The target is a bacterial HEPN domain-containing protein, or possibly one domain of it, and the site is a mostly helical surface addressed by a 76-residue minibinder.

Target sequence: MALDKLDNLVRINKLKFEPPDQKEFDGMVASAKRSLQDALVEGISEEGRFSLAYGAAHAIALAALRWHGYRSDSRYLVFQCLEQTTGLDKVKWRVLDKCHHARNLAEYEGHLEVSAQLLKELIDITNELVKLVESLGPIKE

Starting binder: GREEVERQAVILYDRIQIVFALYNLLLPREGIKNYIEENIDEVVRMLREDGQLMGLGINTDEQAKEVLREVVRQLN

The predicted pose of the binder on its target:
Amino acid sequence: MALDKLDNLVRINKLKFEPPDQKEFDGMVASAKRSLQDALVEGISEEGRFSLAYGAAHAIALAALRWHGYRSDSRYLVFQCLEQTTGLDKVKWRVLDKCHHARNLAEYEGHLEVSAQLLKELIDITNELVKLVESLGPIKE
Amino acid sequence: GREEVERQAVILYDRIQIVFALYNLLLPREGIKNYIEENIDEVVRMLREDGQLMGLGINTDEQAKEVLREVVRQLN
């Protein structure tokens, strides 16, 4: 079961249980959608577009985790759990793995190196994640 | 070199704990060591399938096994 695997991560202290909050969740989804829409505006730099799209992907992935009642202190782990939280195909989360690595490298080296193709894949996957997360419905009482 | 393999092993051990949990292998430290030693080909496949080798620059099964052997050494 997908939730059994998230519970395993709690047992080894990589995730924590935390009750979900509908207002928090709605705000996270709305914020992710705004950032994704902003990433599509003409005339922004490719680095700006990547930053907005990546931020949206992270926010929507975190919303999914929080919807299920888990909390993570690790940004990477939030992406790693996407199959369990949203059903996202495992192959597709590897795009987010690449983006995470590229962002962290940019923080140490002072410039972002991401191809136009990776940026397109990031935007496409983030759109898919928004749809998957919106399909979760209201948080169960 | 050896320093790179040692660094890779520290990171990979953290990833192994998560991947094993996602495969329902809830093992204590000694159990993880023994599982790697006894199932090294399977562990390589699990890590590659979950995408945990790509970001570490581990491109071949031989490289992965070298790093996993260092993980085992560090767990002793």

On one side of the site, the target's Leu9, Ile12 and Leu77 offer nonpolar surface among Asp4, Lys5, Asn8, Arg11 and Lys14. The rest includes Tyr76, Gln80 and a charged helical stretch carrying Lys90, Arg94 and Asp97. The binder meets the first region with its first helix and the loop after it, and the second with its second helix and another loop. All structures and outcomes here are computed, with each verdict resting on a predicted interface and none on an experiment.

The first candidate, Q52A/M54E, is predicted to be helpful and becomes the parent, the design on which further substitutions are made. Binder Gln52 hydrogen-bonds to target Tyr76, and Ala52 still does so through its backbone. At binder position 54, a methionine resting on target Lys98 gives way to a glutamate that forms a salt bridge with Arg94 and lies against His101. Binder Ile18 also reaches target Tyr76, while binder Asp50 loses its hydrogen bond to Gln80. The new charge pair is a plausible source of the gain, but the substitutions arrive together.

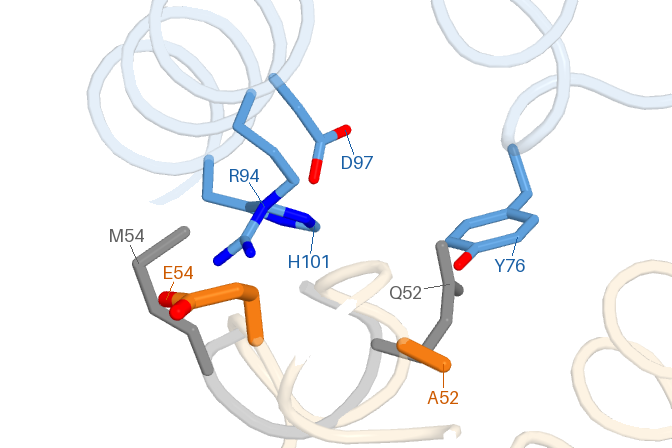
Q52A/M54E near target Tyr76, Arg94, Asp97 and His101, with the old binder laid onto the new pose, old side chains in gray, new ones in orange and target residues in blue. The close-ups each come from a single predicted structure, whose polar contacts are dashed; a bond that most other predictions lack is treated as absent in the text.

With L22F/A52M, predicted affinity decreases. Binder Leu22 touches target Leu9 and makes a backbone hydrogen bond to Lys5; phenylalanine touches both but drops the bond. Binder Met52 likewise trades a backbone bond to target Tyr76 for packing against Tyr76 and Gln80. Binder Glu54 also loses its salt bridge, suggesting that added bulk does not repay the lost polar contacts.

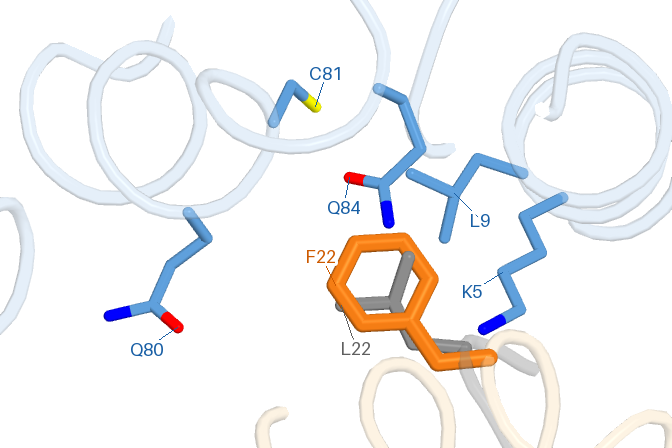
L22F beside target Lys5, Leu9, Gln80 and Gln84.

R15K is predicted to be harmful. Binder Arg15 lies against target Tyr76, which lysine only grazes, and binder Ile18 and Glu54 lose touch with target Tyr76 and His101, respectively. The charge is unchanged, so the likely difference is arginine's reach and its flat guanidinium group, which suits an aromatic neighbor.

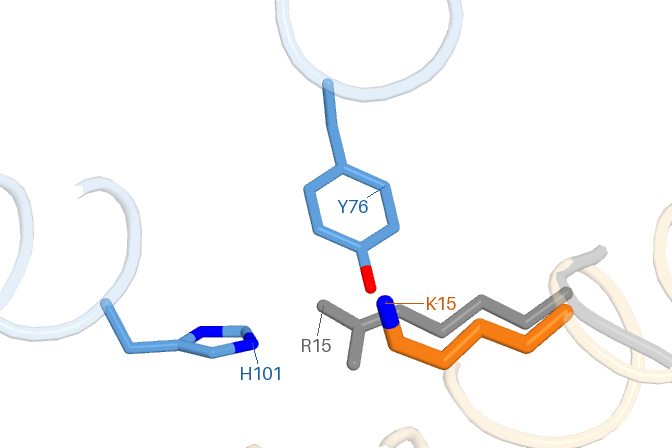
R15K with target Tyr76 and His101.

For I18A/R48M, predicted affinity decreases sharply. In the parent, Ile18 nestles among target Leu9, Lys14, Tyr76 and Leu77, and Arg48 makes a backbone hydrogen bond to target Arg94. The candidate cannot be placed reliably on the target. Alanine would plausibly leave a hydrophobic gap, although the change at position 48 may share the blame.

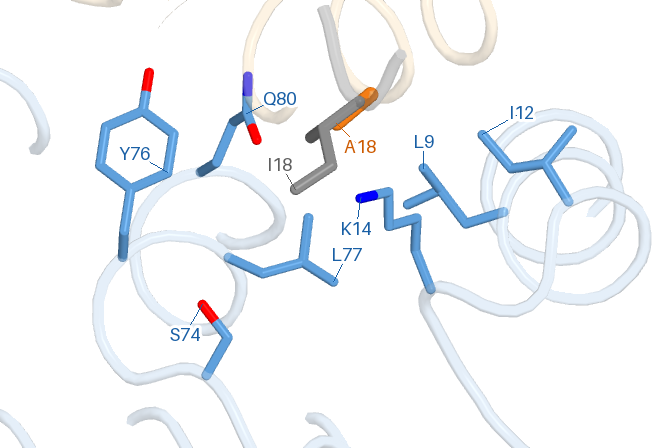
I18A among target Leu9, Lys14, Tyr76 and Leu77.

Next comes E49Q, and predicted affinity decreases. Glutamate and glutamine at this binder position make the same backbone hydrogen bond to target Arg94, so the contacts do not explain the loss.

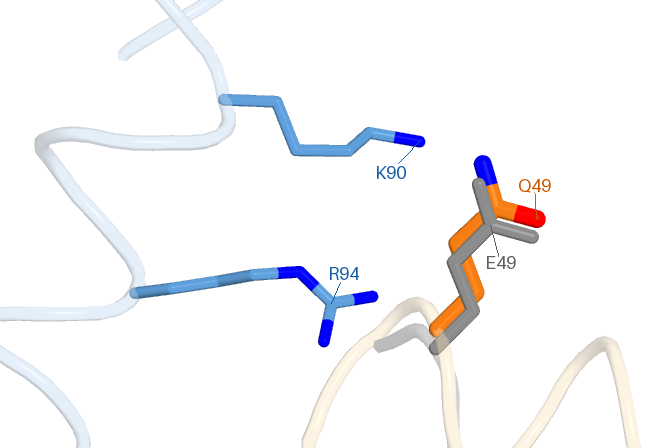
E49Q near target Lys90 and Arg94.

The pair L22F/A52T is predicted to be harmful. Binder Phe22 spreads over target Lys5, Leu9 and Gln84, while binder Thr52 only brushes Gln80 and Asp97, and neither keeps its predecessor's backbone hydrogen bond. Other contacts shift too: binder Arg15 gains a salt bridge to target Asp97, binder Asp50 loses its bridge to Lys90, and binder Ile18 exchanges Lys14 and Tyr76 for Gln80. Phenylalanine is common to this candidate and L22F/A52M, which makes it suspect without isolating it.

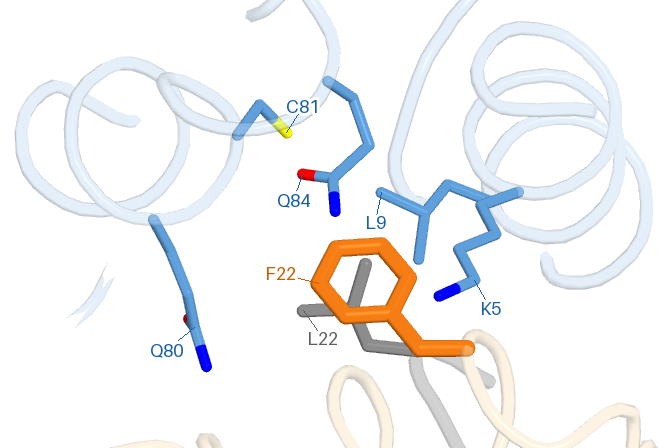
L22F with target Lys5, Leu9, Gln80, Cys81 and Gln84.

E49W decreases predicted affinity. The binder's tryptophan keeps the backbone bond to target Arg94 and adds packing against Lys90. No lost contact accounts for the result, and touching more of the target is evidently no guarantee of a better prediction.

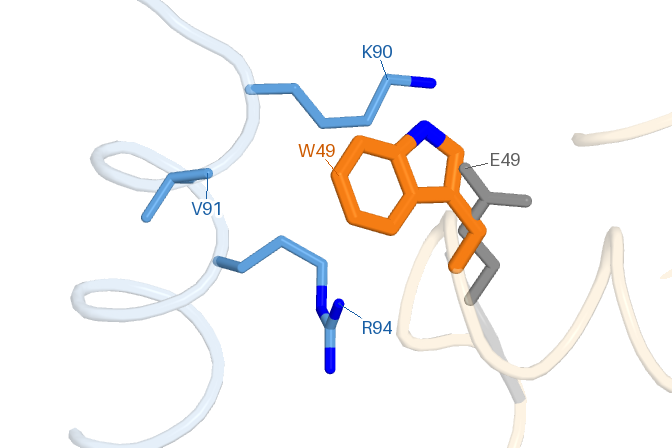
E49W beside target Lys90, Val91 and Arg94.

E54L, made alone, is predicted to be harmful. Binder Glu54's salt bridge with target Arg94 and its contact with His101 are replaced by a leucine leaning on Asp97. This supports the idea that the charged stretch is better served by a carboxylate than by a hydrocarbon.

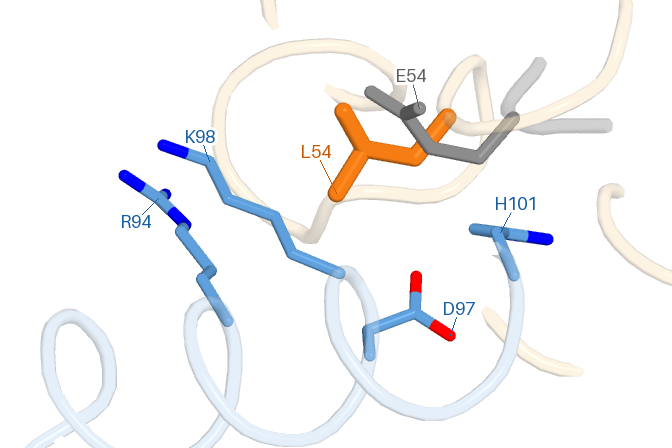
E54L among target Arg94, Asp97, Lys98 and His101.

I18F/E54Y brings a large decrease in predicted affinity, and no dependable binding geometry emerges. A rigid ring may fit poorly where binder Ile18 meets target Leu9 and Leu77, and tyrosine cannot replace binder Glu54's charge opposite Arg94. Either or both could be responsible.

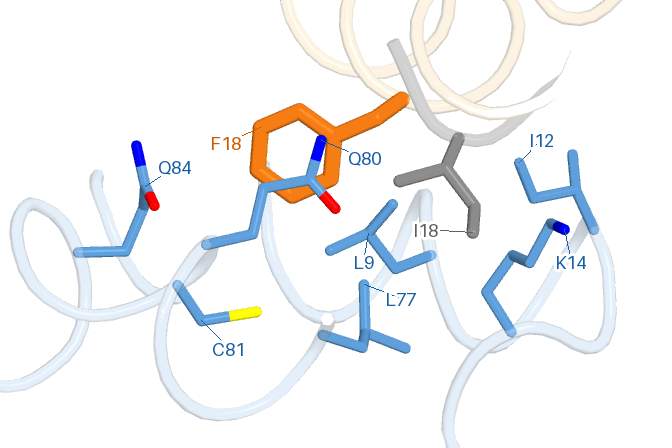
I18F with target Leu9, Ile12, Lys14, Leu77 and Gln80.

Combining L26F/D50E is predicted to be harmful. Binder Phe26 extends the loop's contact from target Asn8 to Arg11 and Ile12. Binder Glu50 keeps the salt bridge to target Lys90 but loses aspartate's packing against Trp93. The bond from binder Leu22 to target Lys5 and the bridge from binder Glu54 to Arg94 also disappear, so the larger side chains may disturb how the binder sits.

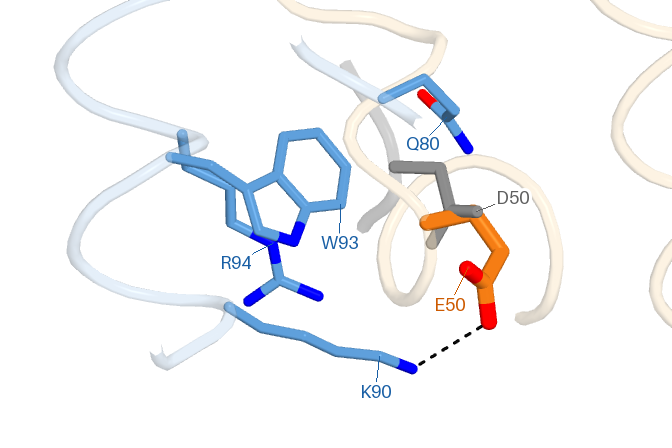
D50E near target Gln80, Lys90, Trp93 and Arg94.

With D14E/Y23R, predicted affinity increases, and both substitutions pass into the new parent. Binder Glu14 retains the salt bridge that aspartate makes with target Lys14. Binder Tyr23 hardly reaches target Lys90, and arginine puts a positive charge near that lysine, which would ordinarily be unfavorable. The longer acid might pair more comfortably, but the contacts offer no clear explanation.

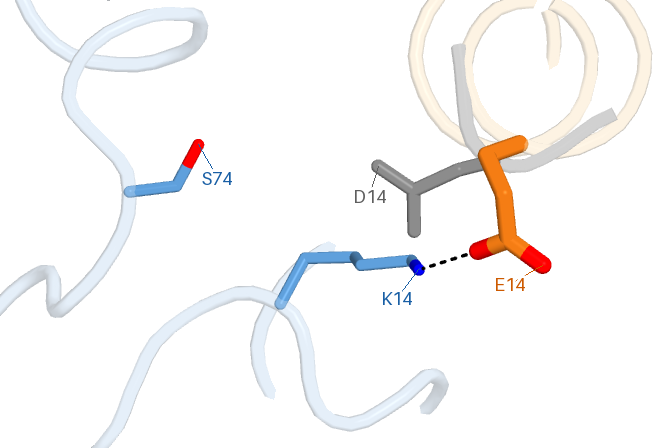
D14E beside target Lys14 and Ser74.

L26P is predicted to be helpful and is carried forward. In the parent, Leu26 rests on target Asn8 and Arg11. Proline has no consistent contact of its own, but binder Leu27 takes over those residues; binder Leu22 also gains target Gln80, while binder Ile18 loses Tyr76. Proline restricts the backbone, so the benefit may come from a loop shape that presents its neighbor well.

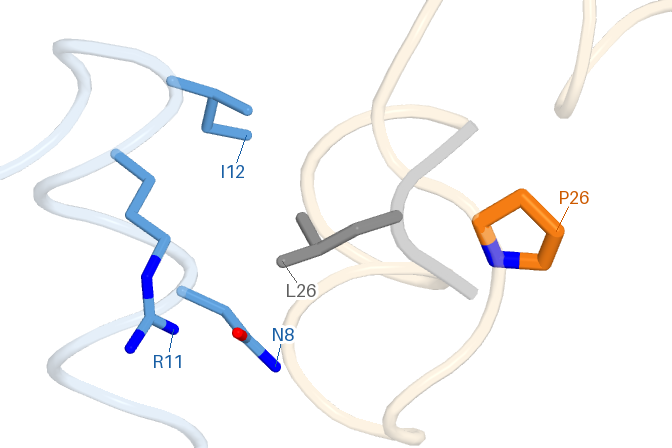
L26P near target Asn8, Arg11 and Ile12.

N24H is predicted to be very harmful. Binder Asn24 hydrogen-bonds to target Asp4 and Asn8 while lying against Lys5. Histidine touches Asp4 and Lys5 but makes neither bond, and a restored backbone bond from binder Leu22 to Lys5 does not compensate. The compact amide, both donor and acceptor, seems to have the geometry this polar spot needs.

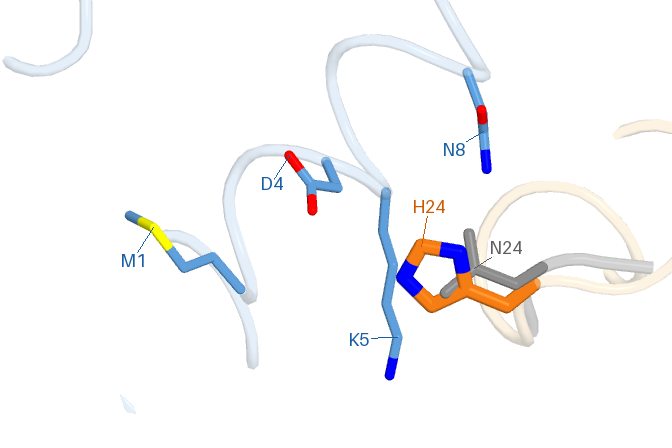
N24H with target Met1, Asp4, Lys5 and Asn8.

Under L22N/E49W, predicted affinity decreases steeply. The parent's Leu22 sits against target Leu9 and Gln80, and its Glu49 makes the backbone bond to Arg94, but the candidate's placement is too uncertain for comparison. A polar amide is probably a poor partner for Leu9, though E49W was already unfavorable alone on an earlier parent.

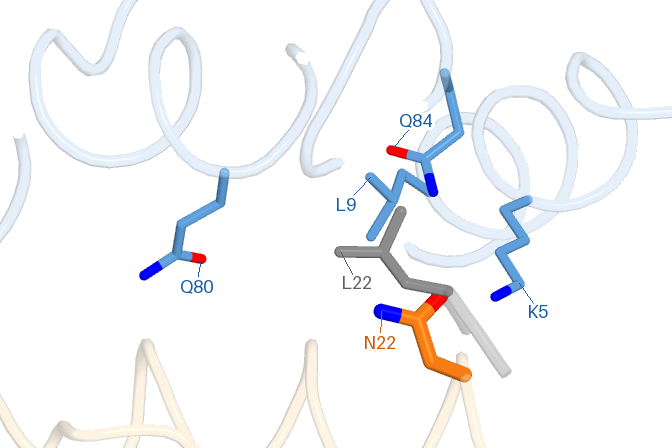
L22N among target Lys5, Leu9, Gln80 and Gln84.

E14L/R23Q is predicted to be strongly harmful, leaving no trustworthy model of the complex. Leucine cannot form binder Glu14's salt bridge with target Lys14, while glutamine removes binder Arg23's charge near Lys90. Losing the bridge is the more obvious chemical cost, but these positions again change together.

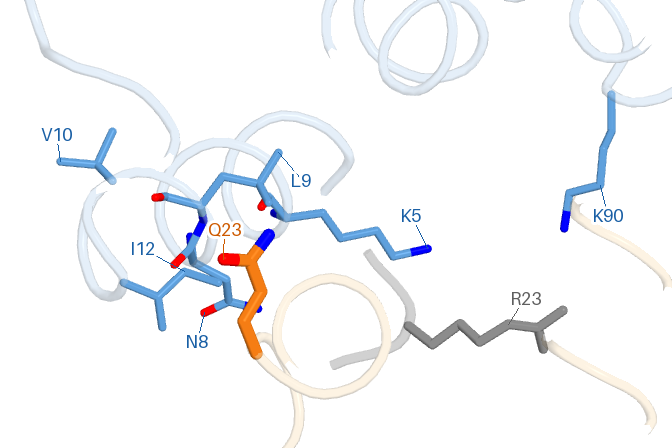
R23Q, with the variant laid onto the earlier design's pose, shown with target Lys5, Asn8, Leu9 and Lys90.

L27F/E54L greatly decreases predicted affinity. Binder Phe27 meets target Asn8, Arg11 and Ile12, just as leucine does. Binder Leu54 gives up the bridge to target Arg94 and only skims Asp97 and Lys98. That agrees with E54L alone, although the larger loss here could reflect the phenylalanine or the changed parent.

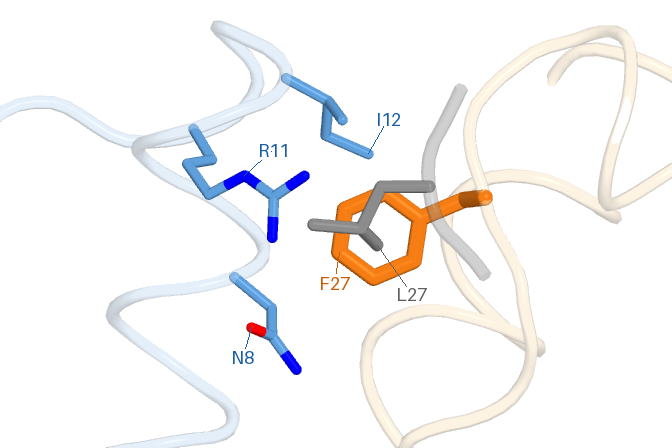
L27F beside target Asn8, Arg11 and Ile12.

E49M is predicted to be harmless, with about the same outcome as the parent, which stays in place. The binder's backbone bond to target Arg94 persists. Since methionine is uncharged, a simple need for negative charge cannot explain the losses with glutamine and tryptophan, though those were made on an earlier parent.

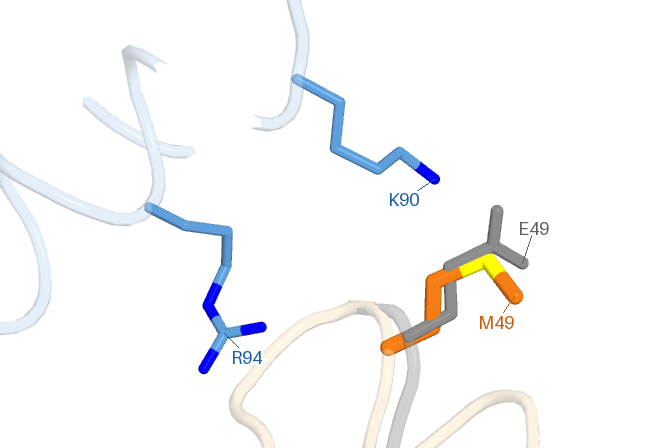
E49M with target Lys90 and Arg94.

With A21L, predicted affinity decreases severely. Binder Ala21 fits against target Asn8 and Leu9 and makes a backbone hydrogen bond to Asn8, whereas the leucine variant finds no convincing bound position. The helix probably approaches too closely here to accommodate a bigger side chain.

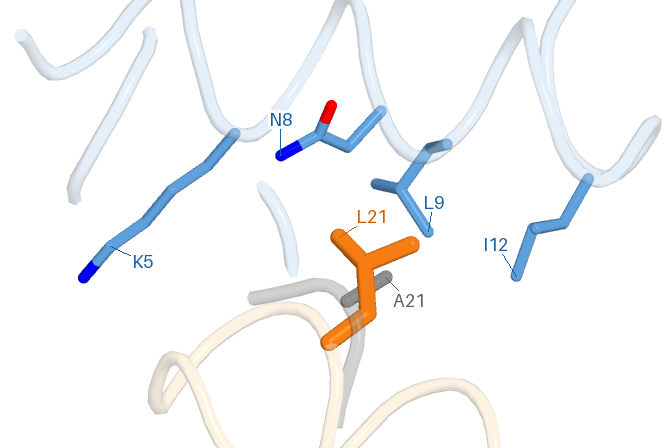
A21L among target Lys5, Asn8, Leu9 and Ile12.

The best design overall is therefore the L26P candidate, which carries D14E/Y23R/L26P/Q52A/M54E relative to the start. Its predicted affinity is far higher than the starting binder's, and its interface is modelled with confidence.

Final binder: GREEVERQAVILYERIQIVFALRNLPLPREGIKNYIEENIDEVVRMLREDGALEGLGINTDEQAKEVLREVVRQLN

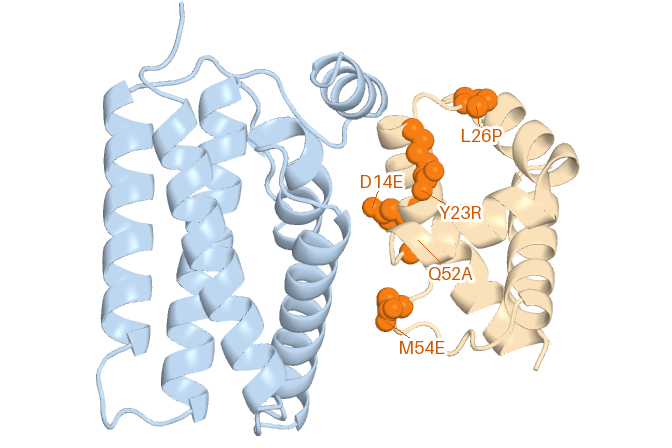
The whole final complex, with the target in pale blue, the binder in pale orange and side chains that differ from the start as orange spheres.

The predictions favor a binder with a closely fitted aliphatic center: Ile18 against target Leu9, Lys14 and Leu77, a small Ala21 against Asn8 and Leu9, and Leu22 against Leu9 and Gln80. In the following loop, they favor Asn24 for hydrogen bonds to target Asp4 and Asn8, and Pro26 beside a Leu27 that covers target Asn8, Arg11 and Ile12. Around this center, the binder's acidic Glu14, Asp50 and Glu54 pair with the target's Lys14, Lys90 and Arg94, respectively. Binder position 15 prefers arginine to lysine, and position 49 makes a backbone bond to target Arg94, with glutamate or methionine acceptable.

The clearest things to avoid, each tested alone, are leucine's bulk at binder position 21, histidine at 24, leucine in place of the acid at 54, and glutamine or tryptophan at 49. Paired substitutions also argue, less directly, against resizing Ile18, making position 22 aromatic or polar, enlarging Ala52 or removing the acid at 14. On this surface, the predictions generally favor preserving fit, hydrogen bonds and charge pairs over adding bulk.